Scientist: A glutamate on a helix sits in this site on ubiquitinyl hydrolase 1 from Amphibalanus amphitrite, facing the CDR2 loop of a nanobody binder.

The target sequence is: MLRGQGNGGCPRLPCHQAPPGRLPEPQHQSPISNLFGGQYKSTLRCVSCGNQSAKFEAFSHLSVPMPARASQCSLHECIQLFVEGDTISGWTCPECQSSDDRATKRLDIWRLPPVLIIHIQRFFNDGAWKKNQSSVLCPLKNLDMSRHLATKDAHQQHHRYHLYGVVNHYGSMDSGHYTAFCRAPNTDRWHKYDDHQVHELSGGSVRSSAGYLLFYSAIDQRL

The starting nanobody is: QVQLQESGGGLVQAGGSLRLSCTTSGFTNSVTEKSWFRQAPGEEREFVGAIFWSTGKTYYADSVKGRFTISRDNAKNTFYLQMNSLKTEDTAVYYCAALVFELEEGPDDEYWGQGTQVTVSS

This is the structural model for those sequences.
């Protein structure tokens, strides 16, 4: 097990602090891009004529929306909302040049990283900034991401994941308090980190309503 | 404990319709996601579609979108896959699955049925 074991690390990970928001070029690898870097296929489809254009984009985390008006939701549902994307305006189709100026944007996951970070989009603006405090039910073990991939690739090694870290956020967008849940690699035991305090948790307590970053490590096998 | 059982498979002509049922039992959970998968001989298991318990929203693989519909009957603990405009490419063993939370941890958070054969003849 290497230094970037992920399995015992605190979820206050470099992706919040270290990456400058720029993704590495294909010929410029780094330990961060090797562990956290993935790829999705962004497809725009004209509403009027159905013409499509696509491009591939690197990601260092998945930032997933939440379904509306639910006290509780599934992580898979949040990921599905991310993949289905949204309708955008201000697009002029190069084929039909429709006056509608609308396209649908789909974000298919193309390549998954060894460490998958999922950001839950709890903050939204409907005239003022608000926080969605719904519980997100996430698999602790065996998150199966294969269903969200745009294509089957026999060489894709990272389909299934174990949760090893959670960052919780309490408070408002501009201020608040963060705690972390971390799973110990050798014992499979969970601990809460709250500033200077550390407490052991039961596994059921990991699925809190304050979870905002989820850290998943890939399983090398059928788990 | 948690069990899933598919029914309704069989032989159907191309262009025809078929409805699969998945009866579930043993759930004590607060939230489930229920889904359909299929597997043709020599191929990997393929996602067909899902219904998310919290919203009732359904999602489908591109290959079946517009032709297949998932529905549920909570009183009967059953969910369905209505398959219309069937093609020979839809021939496969169909599996229902459920993702169950608030049970013990481990790989058994995901439950599968035994499968039911669907054969679409030309």
């Amino acid at each position: 097990m290497l230094r970037g074991q992920g399995n015992g690390g605190c979820p206050r990970l470099p992706c919040h602090q270290a990456p400058p928001g720029r993704l590495p070029e294909p010929q410029h690898q780094s330990p961060i891009s090797n562990l956290f870097g993935g790829q999705y296929k962004s497809t725009l489809r004209c509403v009027s004529c159905g013409n499509q254009s696509a491009k591939f984009e690197a990601f260092s985390h998945l930032s997933v929306p939440m379904p509306a008006r639910a006290s509780q939701c599934s992580l898979h549902e949040c990921i599905q909302l991310f993949v289905e994307g949204d309708t955008i305006s201000g697009w002029t189709c190069p084929e039909c040049q429709s006056s509608d100026d609308r396209a649908t944007k789909r974000l298919d996951i193309w390549r998954l990283p060894p460490v998958l970070i999922i950001h839950i989009q709890r903050f939204f603006n409907d005239g003022a900034w608000k926080k969605n405090q719904s519980s997100v039910l996430c698999p602790l073990k065996n998150l199966d991401m294969s269903r969200h991939l745009a294509t089957k690739d026999a060489h894709q090694q990272h389909h299934r994941y174990h949760l090893y870290g959670v960052v919780n956020h309490y408070g408002s967008m501009d201020s608040g308090h963060y705690t972390a849940f971390c799973r110990a690699p050798n014992t499979d035991r969970w601990h809460k980190y709250d500033d200077h305090q550390v407490h052991e948790l039961s596994g059921g307590s990991v699925r809190s309503s304050a979870g905002y970053l989820l850290f998943y490590s890939a399983i090398d096998q059928r788990l | 404990q948690v069990q899933l059982q598919e029914s309704g498979g069989g032989l159907v002509q191309a262009g025809g319709s078929l409805r699969l049922s998945c009866t579930t039992s043993g759930f004590t959970n607060s939230v489930t996601e229920k889904s359909w998968f299929r597997q043709a001989p020599g191929e990997e298991r393929e996602f067909v579609g899902a219904i998310f318990w919290s919203t009732g929203k359904t999602y489908y693989a591109d290959s079946v979108k517009g032709r297949f519909t998932i529905s549920r009957d909570n009183a009967k603990n059953t969910f369905y896959l209505q398959m219309n405009s069937l093609k020979t490419e839809d021939t496969a063993v169909y599996y229902c699955a459920a993702l169950v939370f608030e049970l013990e941890e481990g790989p058994d958070d995901e439950y599968w049925g035994q499968g039911t054969q669907v054969t679409v003849s030309s």

Numbering is sequential along each chain, with no antibody scheme. How do the two meet?

Colleague: All the structures and outcomes here come from a prediction model rather than measurement, so real binding may differ. That glutamate, target E77, hydrogen bonds with binder S54 and T55 and lies against binder F52. In CDR1, E33 forms a salt bridge with target R147. In CDR3, F101 rests on target L137, C138, P139 and R207.

Scientist: The starting design is our running best. Its D109, in CDR3, has no lasting contact with the target. What does D109I do?

Colleague: Predicted affinity hardly moves, so D109 stays. Isoleucine finds no steady partner either, which probably explains why losing the charge matters little.

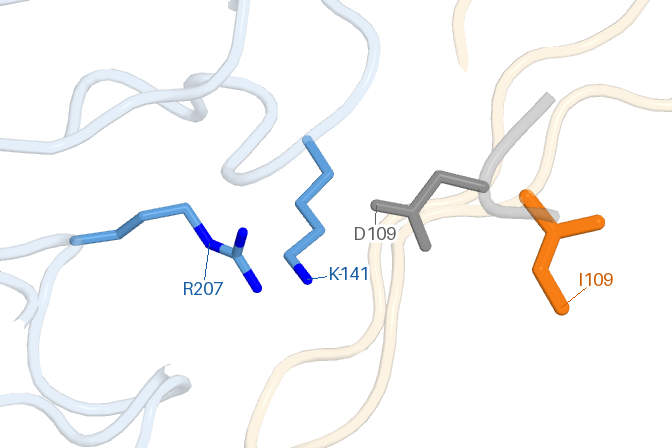
D109I near target K141 and R207, with the old side chain gray, the new one orange and target residues blue. In every panel, a dashed line is a polar contact in that particular model; the text counts only contacts that most of the models share.

Scientist: What about K57R with L103Y? Binder K57, in CDR2, grazes target E84, while L103, in CDR3, has no steady contact.

Colleague: Predicted affinity increases, and this variant becomes the running best. The pose shifts, with R57 lying against target P67 and forming a salt bridge with E77, while Y103 only brushes target Q72 and G204. Pairing arginine with that acid is a plausible reason, though neither substitution is tested alone.

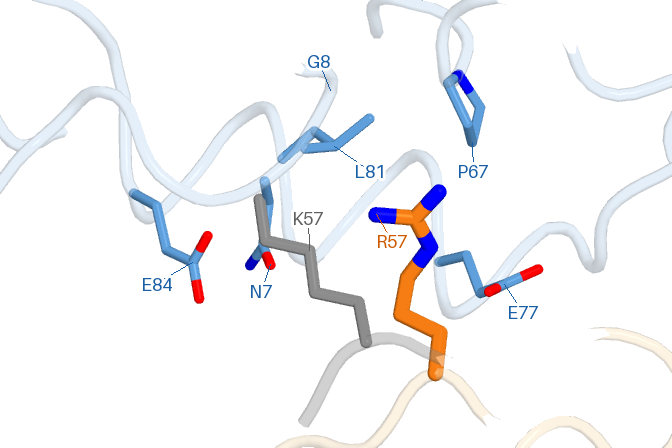
K57R with target P67, E77, L81 and E84.

Scientist: Binder Y59, in CDR2, now touches target H76 and Q80 and hydrogen bonds with R147. Suppose Y59F comes with Y103K, replacing that loosely engaged CDR3 tyrosine?

Colleague: The complex is predicted to be about as stable, and neither is kept. In a shifted pose, F59 retains target Q80 but has no hydroxyl for R147, and K103 skims target G204 and R207. That hydrogen bond seems dispensable here.

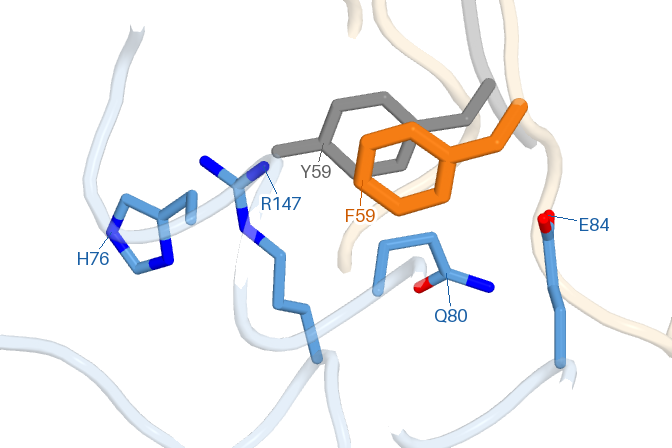
Y59F beside target H76, Q80, E84 and R147.

Scientist: Binder W53, in CDR2, makes no steady target contact. How does W53A fare?

Colleague: It is predicted to destabilize the complex, so W53 stays. Alanine makes no steady contact either, but the pose moves and binder V31 leaves target Q72 and L137. Direct contacts at 53 don't explain this; the large ring may support the loop's shape.

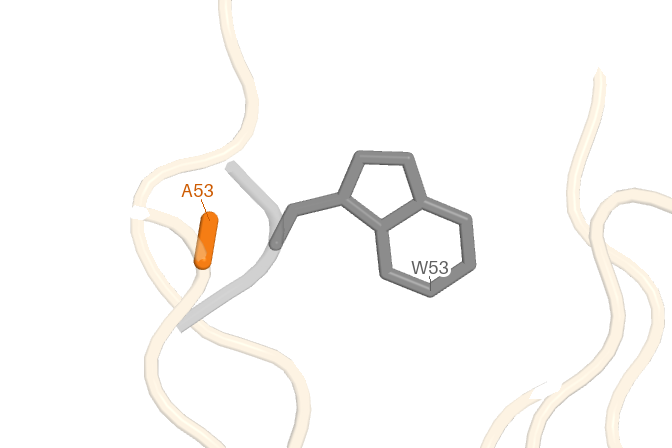
W53A, with no target residue close enough to draw.

Scientist: Binder F52, in CDR2, spreads across target Q72, C73, S74, E77 and L137. What if F52T accompanies Y59F, at the tyrosine touching target H76, Q80 and R147?

Colleague: Predicted affinity decreases sharply, and the variant is dropped. T52 reaches only target E77, while F59 touches E77 and Q80. Losing the broad ring at 52 is a likely cause, but this pair cannot separate the two effects.

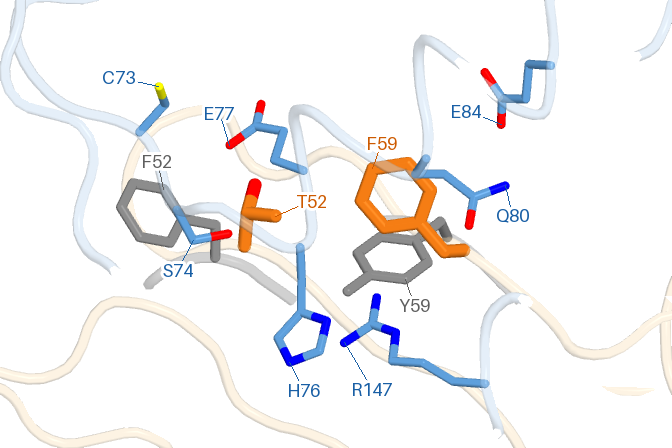
F52T and Y59F among target C73, S74, E77, Q80 and R147.

Scientist: And F52T alone, replacing that same ring?

Colleague: Predicted affinity decreases, though less steeply, and F52 remains. Threonine hydrogen bonds with target E77, which apparently cannot replace the aromatic packing. The milder loss suggests that binder Y59's hydroxyl matters more once F52 is gone.

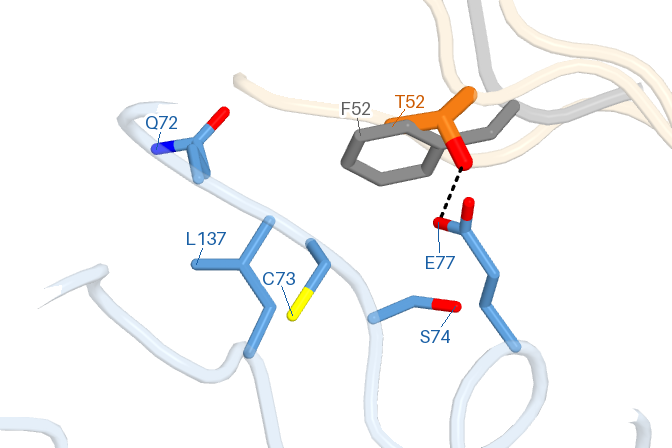
F52T with target Q72, C73, S74, E77 and L137.

Scientist: Consider R57L with G106R. Binder R57 contacts target P67 and pairs with E77, and G106, in CDR3, just reaches target K141.

Colleague: Together they are predicted to destabilize the complex greatly, so both are discarded. L57 only grazes target E77, and R106 finds no steady partner. Leucine cannot form the salt bridge, while arginine may restrict the loop or be repelled by target K141. Either could contribute.

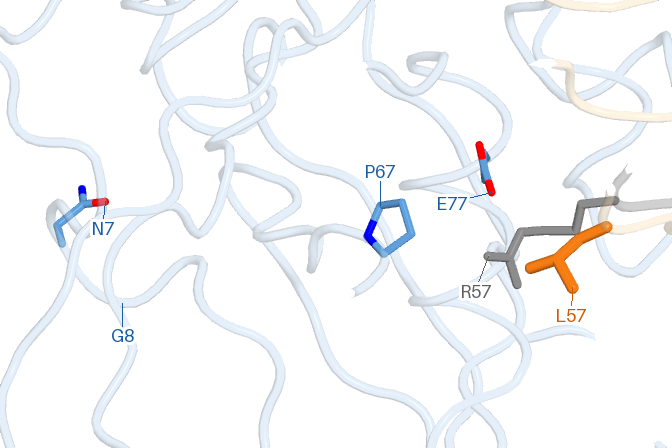
R57L near target N7, G8, P67 and E77.

Scientist: Binder F101 now covers target S74, L137, C138, P139 and R207. What happens with F101W?

Colleague: There is a large decrease in predicted affinity, and F101 stays. The pose shifts, and tryptophan keeps only L137 and R207 of those partners. This largely nonpolar patch seems to fit a single ring better than the bulkier indole.

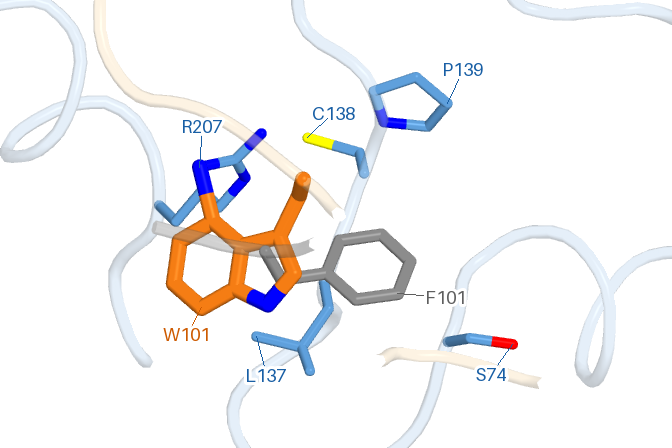
F101W against target S74, L137, C138, P139 and R207.

Scientist: How about S54F with D108E? Binder S54, in CDR2, lightly touches target Q72, and D108, in CDR3, has no consistent partner.

Colleague: The pair is predicted to stabilize the complex and joins the running best. In the new pose, F54 lies on target Q72, C73 and L137, while E108 hydrogen bonds with target H76 and rests against P139. Binder T55 also gains a hydrogen bond to target E77. The ring probably buries nonpolar surface and the longer acid reaches farther, but their shares are unresolved.

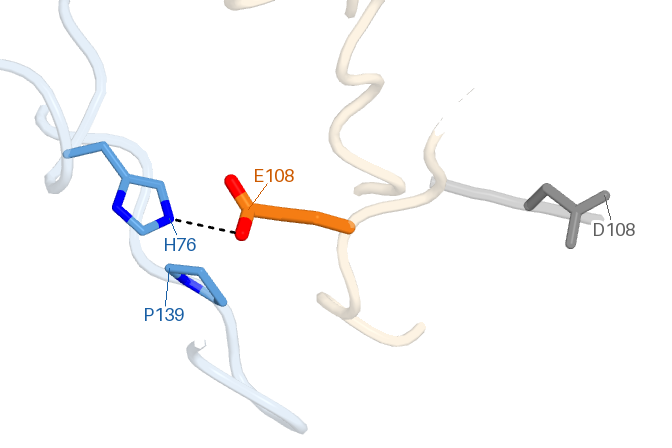
D108E beside target H76 and P139, with the old binder laid onto the new pose.

Scientist: Binder Y103 now leans on target R207. Does Y103M make a difference?

Colleague: Very little to predicted affinity, so Y103 is retained. Methionine only skims target G204 and R207, suggesting that the ring's contact contributes little.

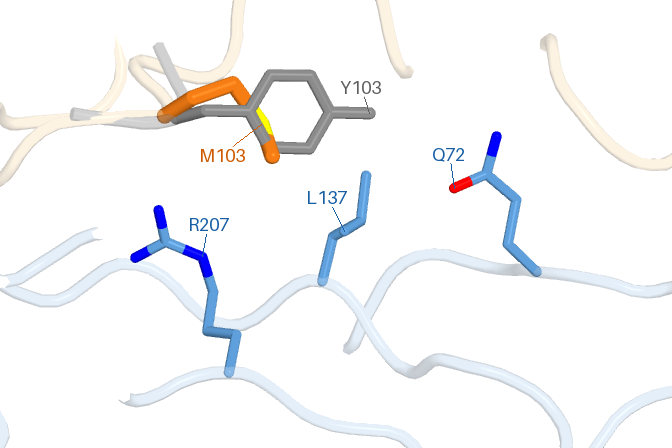
Y103M near target Q72, L137 and R207.

Scientist: Take Y59W with L99K. Binder Y59 touches target Q80 and hydrogen bonds with R147, while L99, in CDR3, brushes target H76 and R147.

Colleague: Predicted affinity stays about level, and the running best stands. W59 lies against target Q80 and R147, perhaps trading the hydrogen bond for packing. K99 scarcely reaches R147, which may limit repulsion between the positive charges.

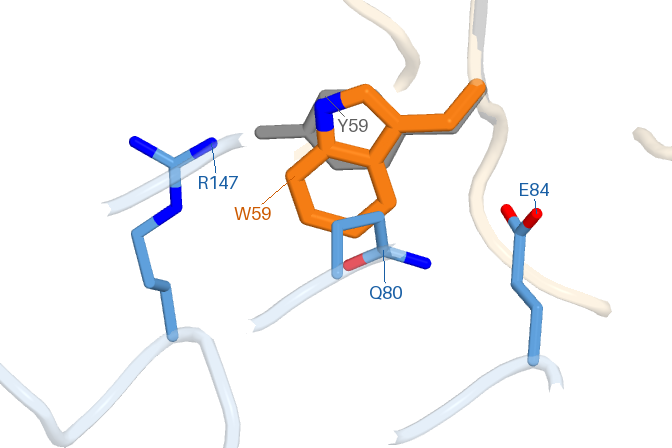
Y59W with target Q80, E84 and R147.

Scientist: What about Y103F, removing the hydroxyl from the binder ring that rests on target R207?

Colleague: It leaves predicted stability much the same and isn't adopted. F103 settles on target L137 instead, so this position appears able to switch partners at little cost.

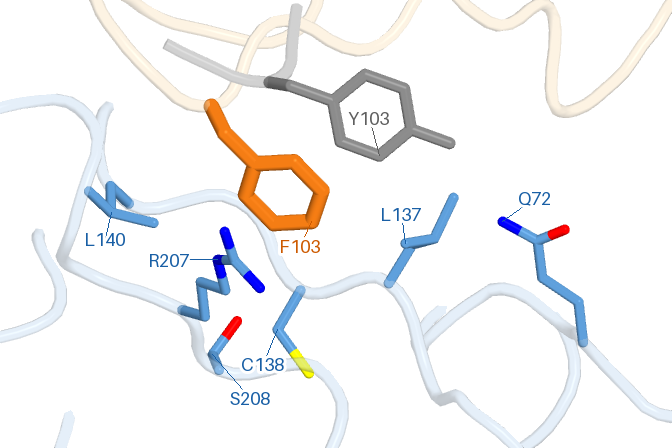
Y103F among target Q72, L137, C138 and R207.

Scientist: Binder P107, in CDR3, makes glancing contact with target K141. What follows from P107E?

Colleague: An increase in predicted affinity, making this variant the running best. E107 lies along target K141, which also gains a salt bridge with binder E105 and a backbone-to-backbone hydrogen bond with binder G106. The new salt bridge belongs to a neighbor, so removing proline's constraint may help by letting the loop settle against the target.

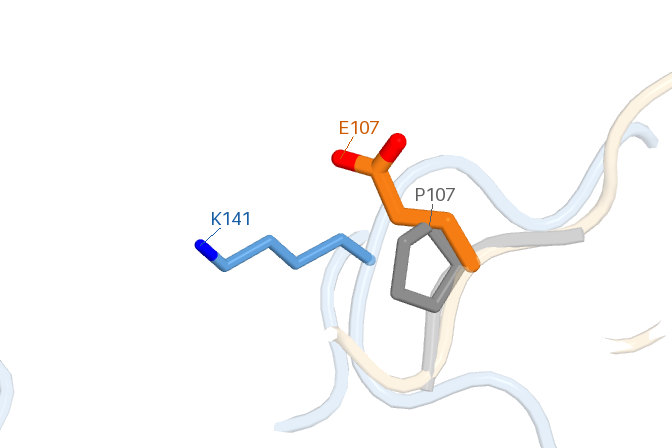
P107E beside target K141.

Scientist: And Y103L with E108D? Binder Y103 contacts target R207, while E108 hydrogen bonds with target H76 and touches P139.

Colleague: No clear change in affinity is predicted, and neither is carried forward. L103 still meets target R207, but the shorter D108 only grazes H76 and P139. Binder E105 loses its salt bridge, while binder R57 gains one with target E84. The lost contacts may be minor, or offset by that gain.

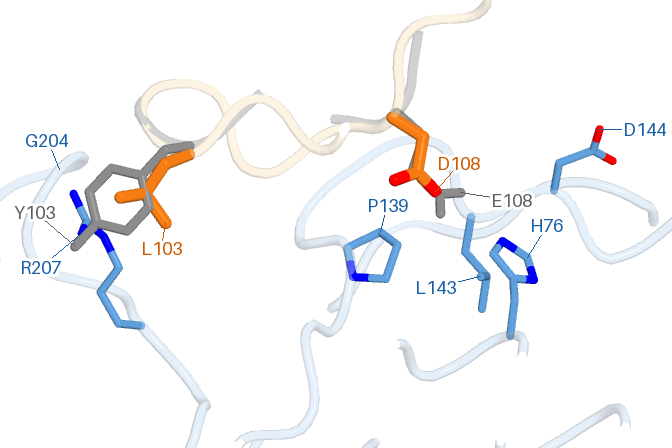
Y103L and E108D with target H76, P139, G204 and R207.

Scientist: What does Y59I do, replacing the binder tyrosine that engages target Q80 and R147?

Colleague: Predicted affinity is essentially unchanged, so Y59 stays. Isoleucine keeps the Q80 contact without the hydrogen bond, and binder R57 again picks up target E84. In this setting, packing at 59 apparently needs no ring.

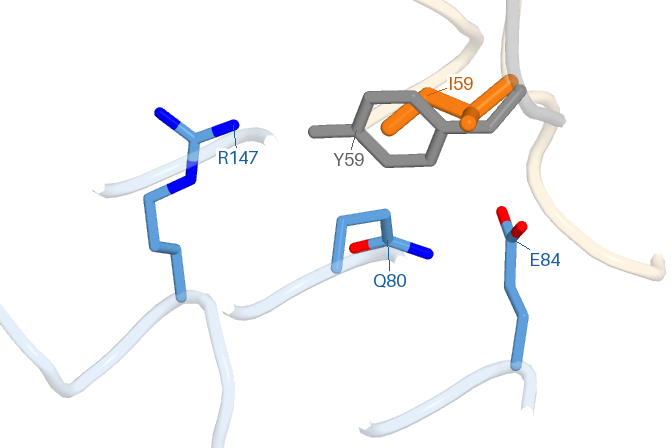
Y59I near target Q80, E84 and R147.

Scientist: Binder T55, in CDR2, sits against target P67 and E77 and hydrogen bonds with the latter. How does T55F turn out?

Colleague: It is predicted to destabilize the complex severely, and T55 is kept. F55 touches target A70 instead, binder R57 loses its packing against E77, and binder E105 loses its salt bridge with target K141. A small hydroxyl-bearing residue probably suits the space beside E77, where a bulky ring offers no comparable hydrogen bond.

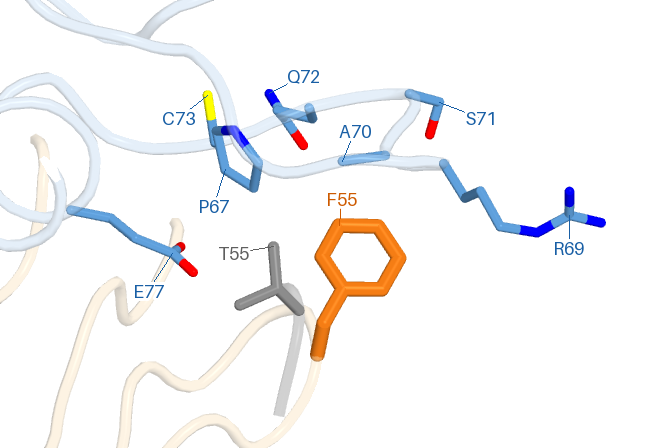
T55F among target P67, A70, Q72 and E77.

Scientist: Which design is best overall?

Colleague: The one carrying S54F, K57R, L103Y, P107E and D108E. Its predicted affinity increases greatly over the start, and its interface is modelled with confidence.

Its sequence is: QVQLQESGGGLVQAGGSLRLSCTTSGFTNSVTEKSWFRQAPGEEREFVGAIFWFTGRTYYADSVKGRFTISRDNAKNTFYLQMNSLKTEDTAVYYCAALVFEYEEGEEDEYWGQGTQVTVSS

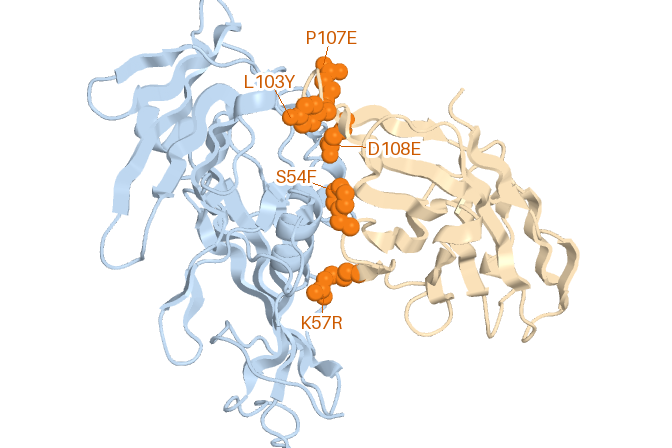
The whole final complex, with the target pale blue, the binder pale orange and side chains that differ from the start as orange spheres.

Scientist: So what does this target want from a binder?

Colleague: The predictions favor surrounding target E77 with a small hydrogen bond donor at binder 55, an arginine at 57 and a broad aromatic ring at 52. Around target L137, they favor phenylalanine at binder 101 and probably at 54, although the evidence for 54 and 57 comes from paired substitutions. Near target K141, they favor an acidic CDR3 stretch whose backbone can approach closely, with glutamate replacing proline at 107.

Binder 103 tolerates varied side chains, as does 59 while F52 is present, and the need for glutamate at 108 is uncertain. The predictions argue against bulkier residues at 55 or 101, combining leucine at 57 with arginine at 106, and shrinking F52 or W53, even though W53 has no steady contact with the target.